The antibody Fv studied here covers a broad, loop-rich face of a bacterial cupin. This surface includes a hydrophobic patch, several charged side chains and the protein's C-terminal tail.

Target sequence: MDIKNYFVNSEIKTKDFGNGIRRKILSYNDNLMIVEVYFDENAEMEVHAHPHEQITYIIEGEFEFNIDGNKRICKPGDSTYKQANIKHGAVCRKKGKLIDIFTPCRQDFLDKQ

Starting design: VH: EVKLEESGGGLVQPGGSMKLSCAASGFLFSMDSMDWVRQSPEKGLEWVAEIKYKGDGLATNYAESVKGRFTISRDDSRSVVYLQMNNLKPEDTGIYYCTGAPDFYWGQGTTLTVSS VL: DIVLTQSPASLAVSLGQRATISCRASESVIFETINQLNWFQQKAGQPPKFLIYAAKKLFSGVPARFSGSGSGTDFSLIIHPVEEDDTAVYFCQQLKKVPITFGGGTKLEIK

Structure prediction before any mutation:
């Protein structure tokens, strides 16, 4: 199996969840995954947890993050770190875009055939 | 803490109907596909049905053995997934599990017995 | 349908030794460069518990004595050293395509 090194953003389809949030799965292998997430204003990612460690980097807009009950406003250039199984969520205050990086790979994001 | 709790199992005669429920919490239910998986001594673990999320049109897939008889559905406002089972057969007997994220989390199961 | 064949059907392993459980797929389970192959543990009277995903990645909280190997069609679950608590049935599962399918299970006993 050949290793895929290049993932061209314009060729990647956006998945629309129907709740004001859309996602593109950018590049990944079994250890790492990076995704691009688009939020409409006031769209909410409810408080949840997962075993993957996660870094978020804000590209556009403004987001109120809730990490283990601690709320902070994040703006372009800001980032967050979430440990395995920590409760976290976000509310989009200004329409925007962010990057999530996971380790290991979010296998659950990949479609089945 | 992720929790999945199945309910609605019991004894039913062949040809009967039953509706299972699964209450979910602790994960992004509305952005996750949900599945039913059953287990019997005769057939082991057997995938039954899948329902995707609203943005994918709540698309469903079914095992061939239940197609046309079972209907999976979800209520995102209540974080519940359902399995409506019609025209039940003895071979549908088993423990029914609800799974999410996909297959990272399993409930405790609810037992369905289809017998005269 | 992708058929998963597990071997052996059962095995007994001495405490502290190595247990190796095989899962063979009727076709490759690689999708989007990821092996879509998981391993589960099921103890008597309990639901399955997740052990390994993507063939080799340990789920959170799973002891390091569990490991997975293989790619494509041939996979192994390795338990070393085996402990008393490992008495269970172990299943592989593929997520490459619907219908989602499972192996028949391998019963591990500690002697």
């Amino acid at each position: 199996m050949d290793i895929k090194n290049y993932f061209v953003n314009s060729e990647i389809k956006t998945k629309d969840f129907g709740n004001g949030i859309r996602r593109k799965i950018l590049s990944y292998n079994d250890n790492l995954m990076i995704v691009e997430v688009y939020f409409d204003e006031n769209a909410e990612m409810e408080v949840h947890a997962h075993p993957h460690e996660q870094i978020t980097y804000i590209i556009e807009g403004e987001f109120e993050f809730n990490i283990d009950g601690n709320k902070r406003i994040c703006k372009p250039g800001d980032s967050t770190y979430k440990q395995a199984n920590i409760k976290h969520g976000a509310v989009c205050r200004k329409k925007g875009k962010l990057i999530d990086i996971f380790t290991p790979c979010r296998q659950d994001f990949l479609d089945k055939q | 803490e992720v929790k999945l709790e199945e309910s609605g199992g019991g004894l039913v005669q062949p040809g009967g109907s039953m509706k299972l429920s699964c209450a979910a919490s602790g994960f992004l239910f509305s952005m996750d596909s949900m599945d039913w998986v059953r287990q019997s001594p005769e057939k082991g673990l057997e995938w039954v049905a899948e329902i995707k999320y609203k943005g994918d049109g709540l698309a469903t897939n079914y095992a061939e053995s239940v197609k046309g008889r079972f209907t999976i559905s979800r209520d995102d406002s209540r974080s519940v997934v359902y399995l409506q089972m019609n025209n039940l057969k003895p071979e549908d007997t088993g423990i029914y599990y609800c799974t999410g994220a996909p297959d990272f989390y399993w409930g405790q199961g609810t037992t369905l017995t289809v017998s005269s | 349908d992708i058929v998963l064949t597990q071997s052996p059907a059962s095995l007994a392993v001495s405490l502290g030794q190595r247990a190796t459980i095989s899962c063979r797929a009727s076709e490759s389970v690689i999708f989007e460069t990821i092996n879509q192959l998981n391993w589960f543990q099921q103890k008597a009277g309990q639901p399955p518990k997740f052990l390994i995903y993507a063939a080799k990645k340990l789920f959170s909280g799973v002891p390091a004595r569990f490991s997975g190997s293989g790619s494509g069609t041939d996979f192994s679950l390795i338990i070393h050293p085996v402990e008393e608590d490992d008495t269970a049935v172990y299943f592989c599962q593929q997520l490459k395509k619907v219908p989602i399918t499972f192996g028949g299970g391998t019963k591990l006993e500690i002697k």

All structures and effects on binding come from computational prediction, not laboratory measurement. Antibody residues are marked VH or VL and numbered sequentially along each chain; unmarked residues are the target's. Each design is built on, and compared with, the best design so far.

The first design changes VL Phe31, which touches Gln113, to Leu, and VL Ile34, which lies against Tyr28, Asn29, Asp30, Cys105 and Leu110, to Val. Affinity is expected to stay about the same, so neither is kept. The leucine still meets Gln113 and the valine retains Tyr28 and Leu110, which apparently suffices.

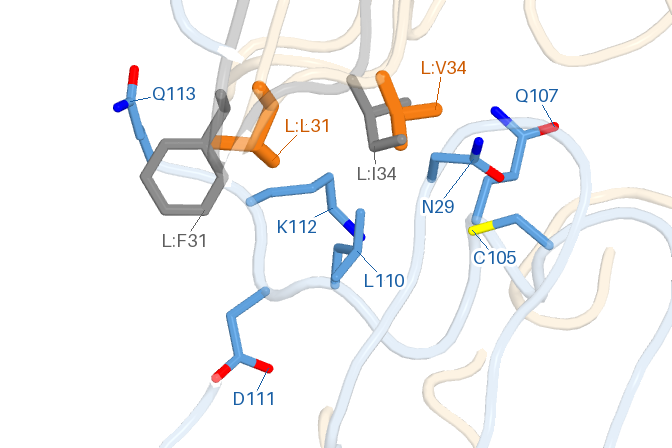
VL Phe31 to Leu and VL Ile34 to Val near Leu110 and Gln113, with old side chains gray, new ones orange and target residues blue. These views use one predicted model apiece and draw its polar contacts as dashes; a bond that most other predictions lack is treated as absent in the text.

Next come VH Leu28 to Pro, VL Glu32 to Arg, VL Gln36 to Arg and VL Lys57 to Tyr. The old residues contact, respectively, Met45, Glu46 and His48; Tyr28; Gln107; and Asp30 and Asn31. The combination is expected to enhance affinity and is carried forward. VL Arg36 hydrogen bonds to the backbone of Gln107 and Asp111, VL Tyr57 adds Pro104, and VL Lys56 gains a salt bridge with Asp30. Any of these may contribute.

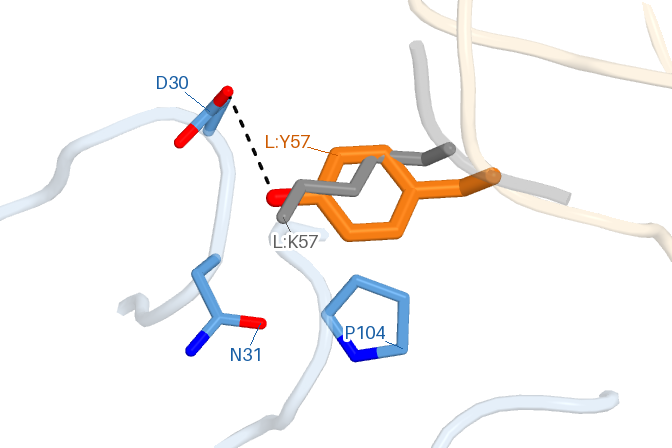
VL Lys57 to Tyr beside Asp30, Asn31 and Pro104.

VH Tyr53, touching Lys15 and Phe17, becomes Leu, while VH Lys54 and VH Gly55, both grazing Phe17, become Val. VL Ser60, hydrogen bonded to Asn85, becomes Phe. Little change in affinity is expected, and the set is dropped. Nonpolar contacts with Phe17 and Ala84 may offset the lost hydrogen bonds to Lys15 and Asn85.

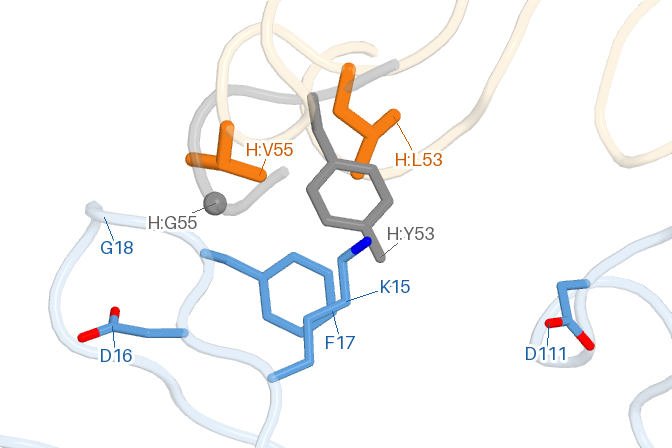
VH Tyr53 to Leu and VH Gly55 to Val near Lys15 and Phe17.

VL Leu95, which only brushes Lys112, is changed to Trp. This single substitution is expected to enhance affinity and is retained. The large indole ring reaches Gln107, Leu110 and Lys112, probably filling space that leucine leaves empty.

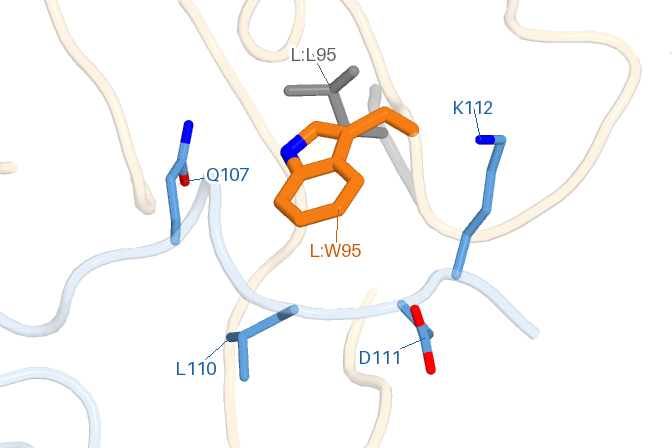
VL Leu95 to Trp among Gln107, Leu110 and Lys112.

The next design pairs VH Phe27 to Arg, at a position just reaching Glu46, with VL Asn38 to Gln, at one hydrogen bonded to Gln107. Affinity is expected to fall sharply, and both are discarded. The arginine hardly engages the target and the glutamine keeps the bond, so the changed residues' contacts do not explain the loss.

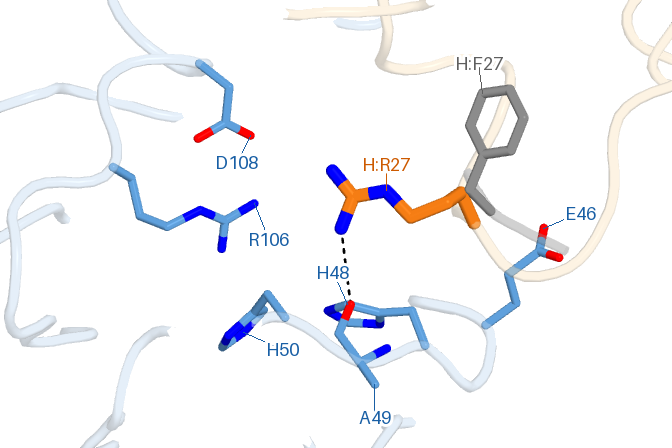
VH Phe27 to Arg near Glu46 and His48.

VL Tyr57, which rests against Asp30 and Pro104 and hydrogen bonds to the Asp30 backbone, becomes Phe. Affinity is expected to hold steady, and tyrosine stays. The ring keeps both packing partners, suggesting that the hydroxyl adds little.

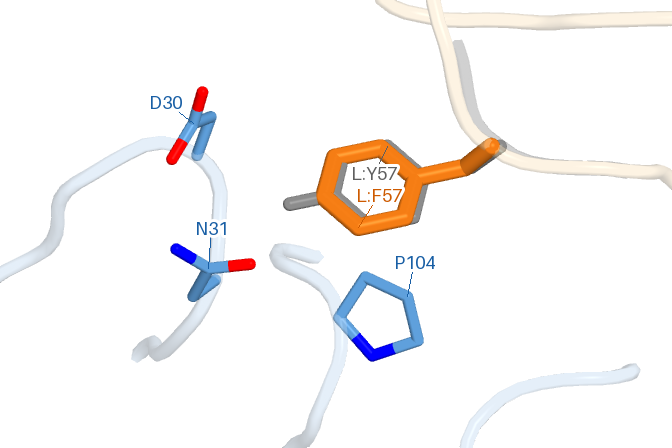
VL Tyr57 to Phe beside Asp30 and Pro104.

VH Pro28, against Met45, Glu46 and His48, returns to Leu, and VL Phe31, against Lys112 and Gln113, also becomes Leu. The pair is expected to reduce affinity and is not kept. Both positions retain their partners. Because VL Leu31 was tolerated earlier, the loss of proline's rigidity is a plausible cause, though untested alone.

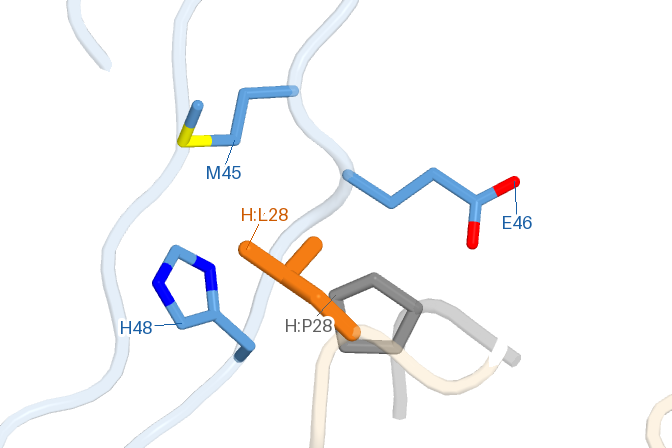
VH Pro28 to Leu beside Met45, Glu46 and His48.

Another design changes VH Met31, nestled among Phe17, Ile21 and Met45, to Ala, and VH Phe104, loosely beside Gln107 and Asp108, to Ser. A large reduction in affinity is expected, so both are dropped. Alanine reaches only Phe17 and serine makes no lasting contact. Uncovering the hydrophobic patch is a likely cost.

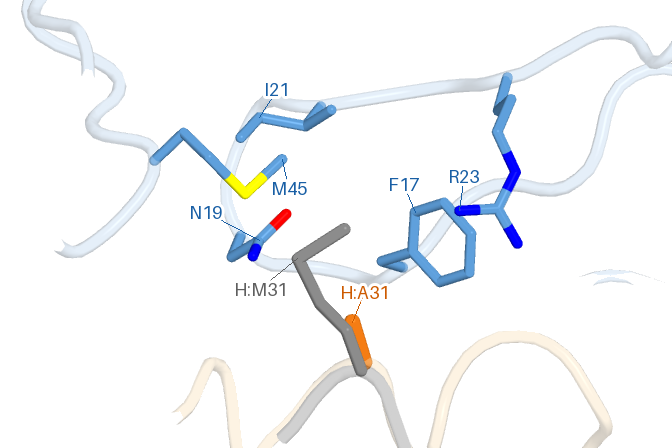
VH Met31 to Ala near Phe17, Ile21 and Met45.

VL Asn38 to Thr and VL Ser60 to His replace hydrogen bond partners of Gln107 and Asn85, respectively. Together they are expected to reduce affinity and are set aside. Histidine meets Pro51, Ala84 and Asn85, but threonine loses touch with the target, so the new packing may not repay the two bonds.

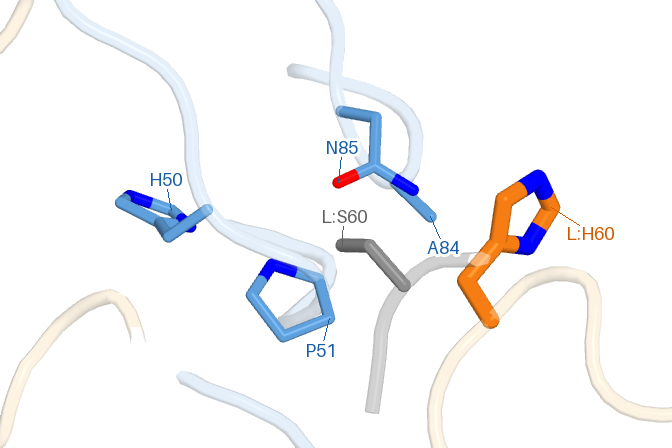
VL Ser60 to His near Pro51, Ala84 and Asn85.

VL Ser60, still bonded to Asn85, next becomes Tyr. Affinity is expected to be essentially unchanged, and serine remains. Tyrosine touches the same residues as histidine did. This site seems to accept a ring, which casts suspicion on VL Thr38 in the previous design.

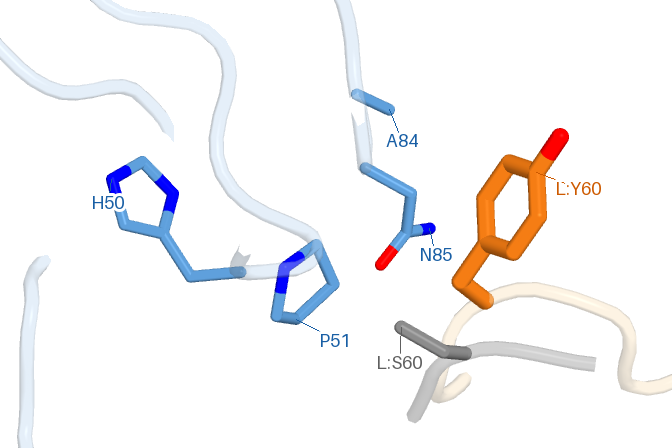
VL Ser60 to Tyr near Pro51, Ala84 and Asn85.

VH Phe104, at the edge of Gln107 and Asp108, becomes Glu, while VL Lys96, which touches Gln113 and shares a backbone hydrogen bond with it, becomes Tyr. The pair is expected to enhance affinity and joins the best design so far. Local contacts do not explain this: tyrosine keeps the same ones, and glutamate sits near the like charge of Asp108. New interactions elsewhere may help, including salt bridges from VH Glu1 to Lys87 and VH Asp56 to Lys15.

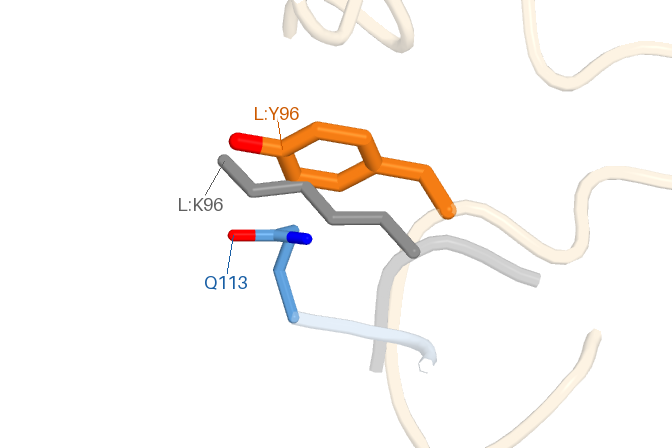
VL Lys96 to Tyr beside Gln113.

Next are VH Lys54 to Tyr, at a position skimming Asp16, Phe17 and Gly18, and VL Arg32 to Gly, at one that lies near Lys4 and hydrogen bonds to Tyr28. These are expected to reduce affinity and are not adopted. Tyrosine settles against its three neighbors, but glycine gives up Tyr28 and may loosen the loop.

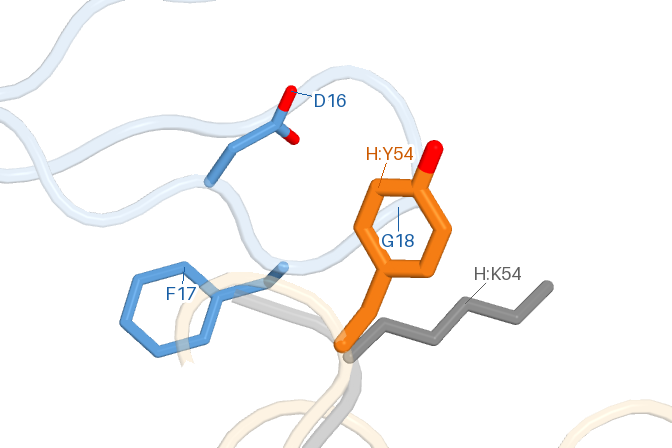
VH Lys54 to Tyr beside Asp16, Phe17 and Gly18.

One design combines VH Met31 to Pro, VH Pro102 to Gly, VL Thr33 to Ser and VL Tyr57 to Asn. The first old residue covers the hydrophobic patch, the second touches Asp108, and the other two hydrogen bond to Asp30. Affinity is expected to drop steeply, and all are discarded. Both VH positions lose contact and both bonds to Asp30 disappear, so the damage is probably shared.

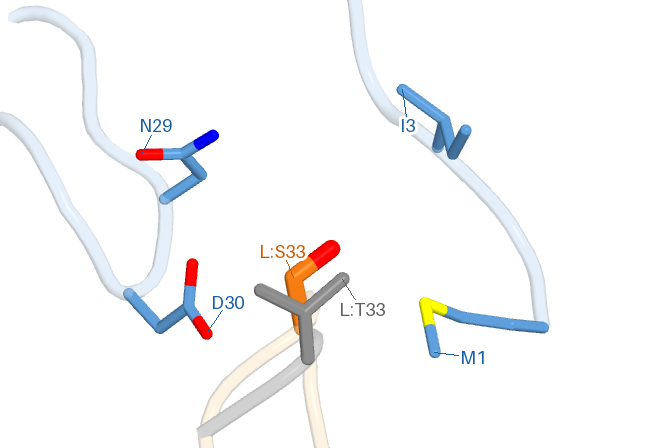
VL Thr33 to Ser near Asn29 and Asp30.

VH Ser30, bonded to Asn19, VL Arg32, bonded to Tyr28, and VL Tyr96, against Gln113, each become Gly, while VL Val98, grazing Lys112, becomes Ser. This is expected to reduce affinity greatly and is abandoned. Backbone bonds still hold Gln113, but three side-chain interactions vanish, and the added flexibility may make the loops costlier to order.

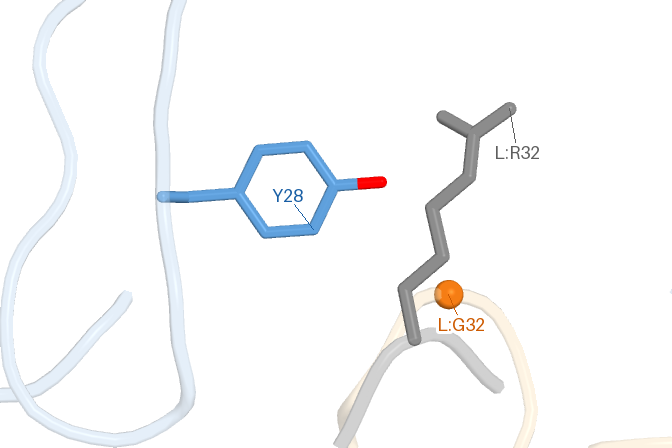
VL Arg32 to Gly near Tyr28, with the old binder laid onto the new pose.

VL Ile34, now against Tyr28, Asn29 and Asp30, is changed to Val alone. No appreciable shift in affinity is expected, and isoleucine stays. Valine touches Tyr28 and Leu110, so either branched hydrophobic residue appears to serve.

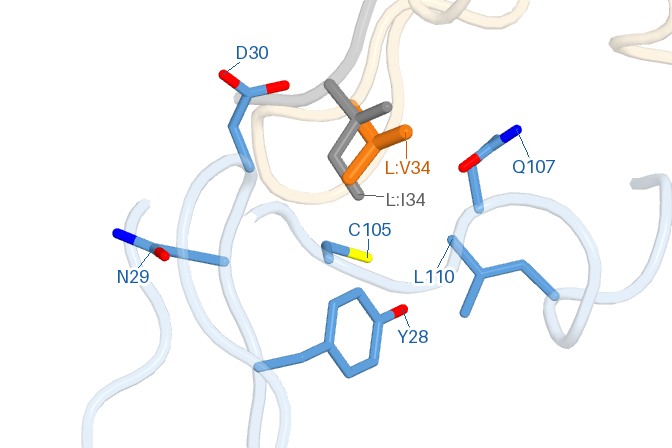
VL Ile34 to Val near Tyr28, Asp30 and Leu110.

VH Glu50 to Arg and VL Lys56 to Gln alter salt bridge partners of Lys112 and Asp30. With them come VL Phe31 to Ile, beside Tyr28, Leu110 and Gln113, and VL Phe59 to Leu, beside Pro51. The set is expected to reduce affinity severely and is dropped. Both bridges break, the smaller hydrophobic residues make only glancing contact, and the binder shifts position. Charge reversal opposite Lys112 is one plausible contributor.

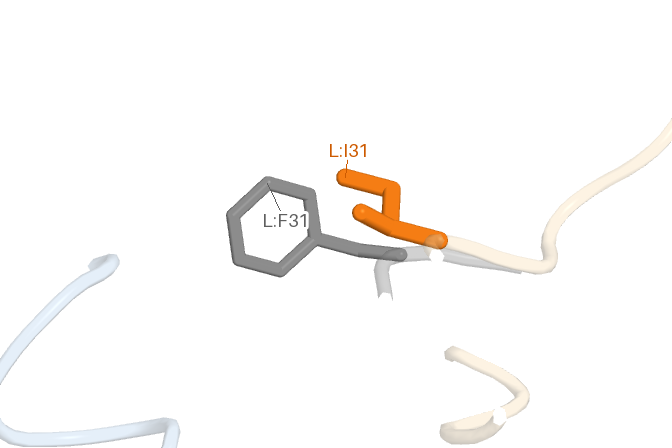
VL Phe31 to Ile, with the old binder laid onto the new pose and no target residue close enough to draw.

VH Ser30, bonded to Asn19, becomes Phe, and VH Tyr53, which bonds to Lys15 and touches Phe17, becomes Pro. The two are expected to enhance affinity and are kept. Phenylalanine spans Phe17, Asn19 and Ile21, while proline stays against Phe17. Fuller burial of the hydrophobic patch likely outweighs the lost hydrogen bonds.

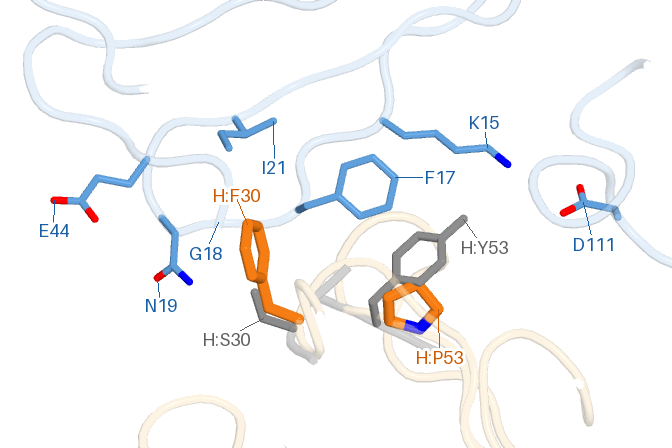
VH Ser30 to Phe and VH Tyr53 to Pro around Lys15, Phe17, Asn19 and Ile21.

VH Phe30, against Phe17, Asn19 and Ile21, and VH Asp56, which pairs with Lys15 but lies near Asp111, both become Leu. Affinity is expected to fall markedly, so neither is retained. VH Leu30 reaches only Asn19, and VH Leu56 touches Lys15 without a salt bridge. Either loss could be responsible.

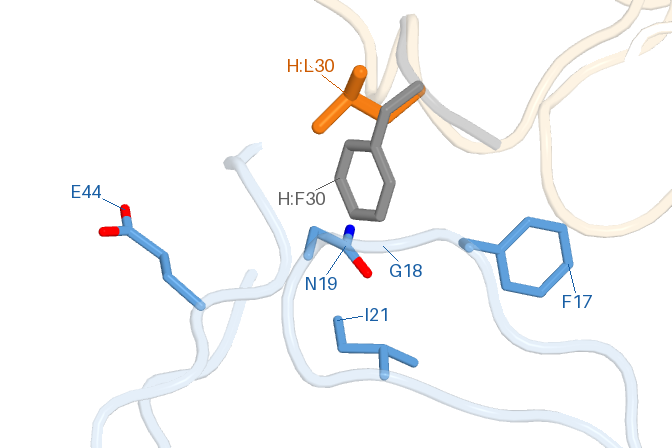
VH Phe30 to Leu near Phe17, Asn19 and Ile21.

The best design overall carries VH Pro28, Phe30, Pro53 and Glu104, with VL Arg32, Arg36, Tyr57, Trp95 and Tyr96. Its interface is predicted with confidence, and it is expected to bind much more tightly than the starting design.

Final design: VH: EVKLEESGGGLVQPGGSMKLSCAASGFPFFMDSMDWVRQSPEKGLEWVAEIKPKGDGLATNYAESVKGRFTISRDDSRSVVYLQMNNLKPEDTGIYYCTGAPDEYWGQGTTLTVSS VL: DIVLTQSPASLAVSLGQRATISCRASESVIFRTINRLNWFQQKAGQPPKFLIYAAKYLFSGVPARFSGSGSGTDFSLIIHPVEEDDTAVYFCQQWYKVPITFGGGTKLEIK

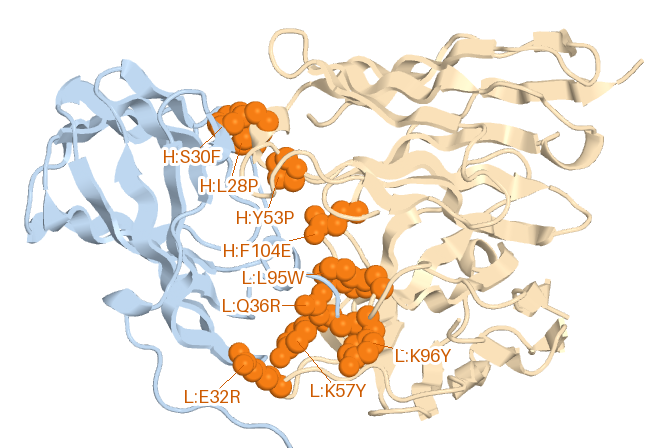
The final complex, with the target pale blue, the binder pale orange and side chains that differ from the start as orange spheres.

Against this target, the predictions favor large nonpolar side chains at VH positions 30 and 31 to cover Phe17, Ile21 and Met45, with proline at VH position 28 nearby. They favor tryptophan at VL position 95 against Gln107 and Lys112, an aromatic ring at VL position 57 over Pro104, and arginines at VL positions 32 and 36 to engage Tyr28 and the Asp111 backbone. Complementary charges appear worth preserving: VH Glu50 for Lys112, VH Asp56 for Lys15 and VL Lys56 for Asp30. VL positions 34 and 60 tolerate some variation. The predictions disfavor shrinking the side chains over the hydrophobic patch, breaking those salt bridges and replacing contacting loop residues with glycine, although each of these was tried only alongside other substitutions.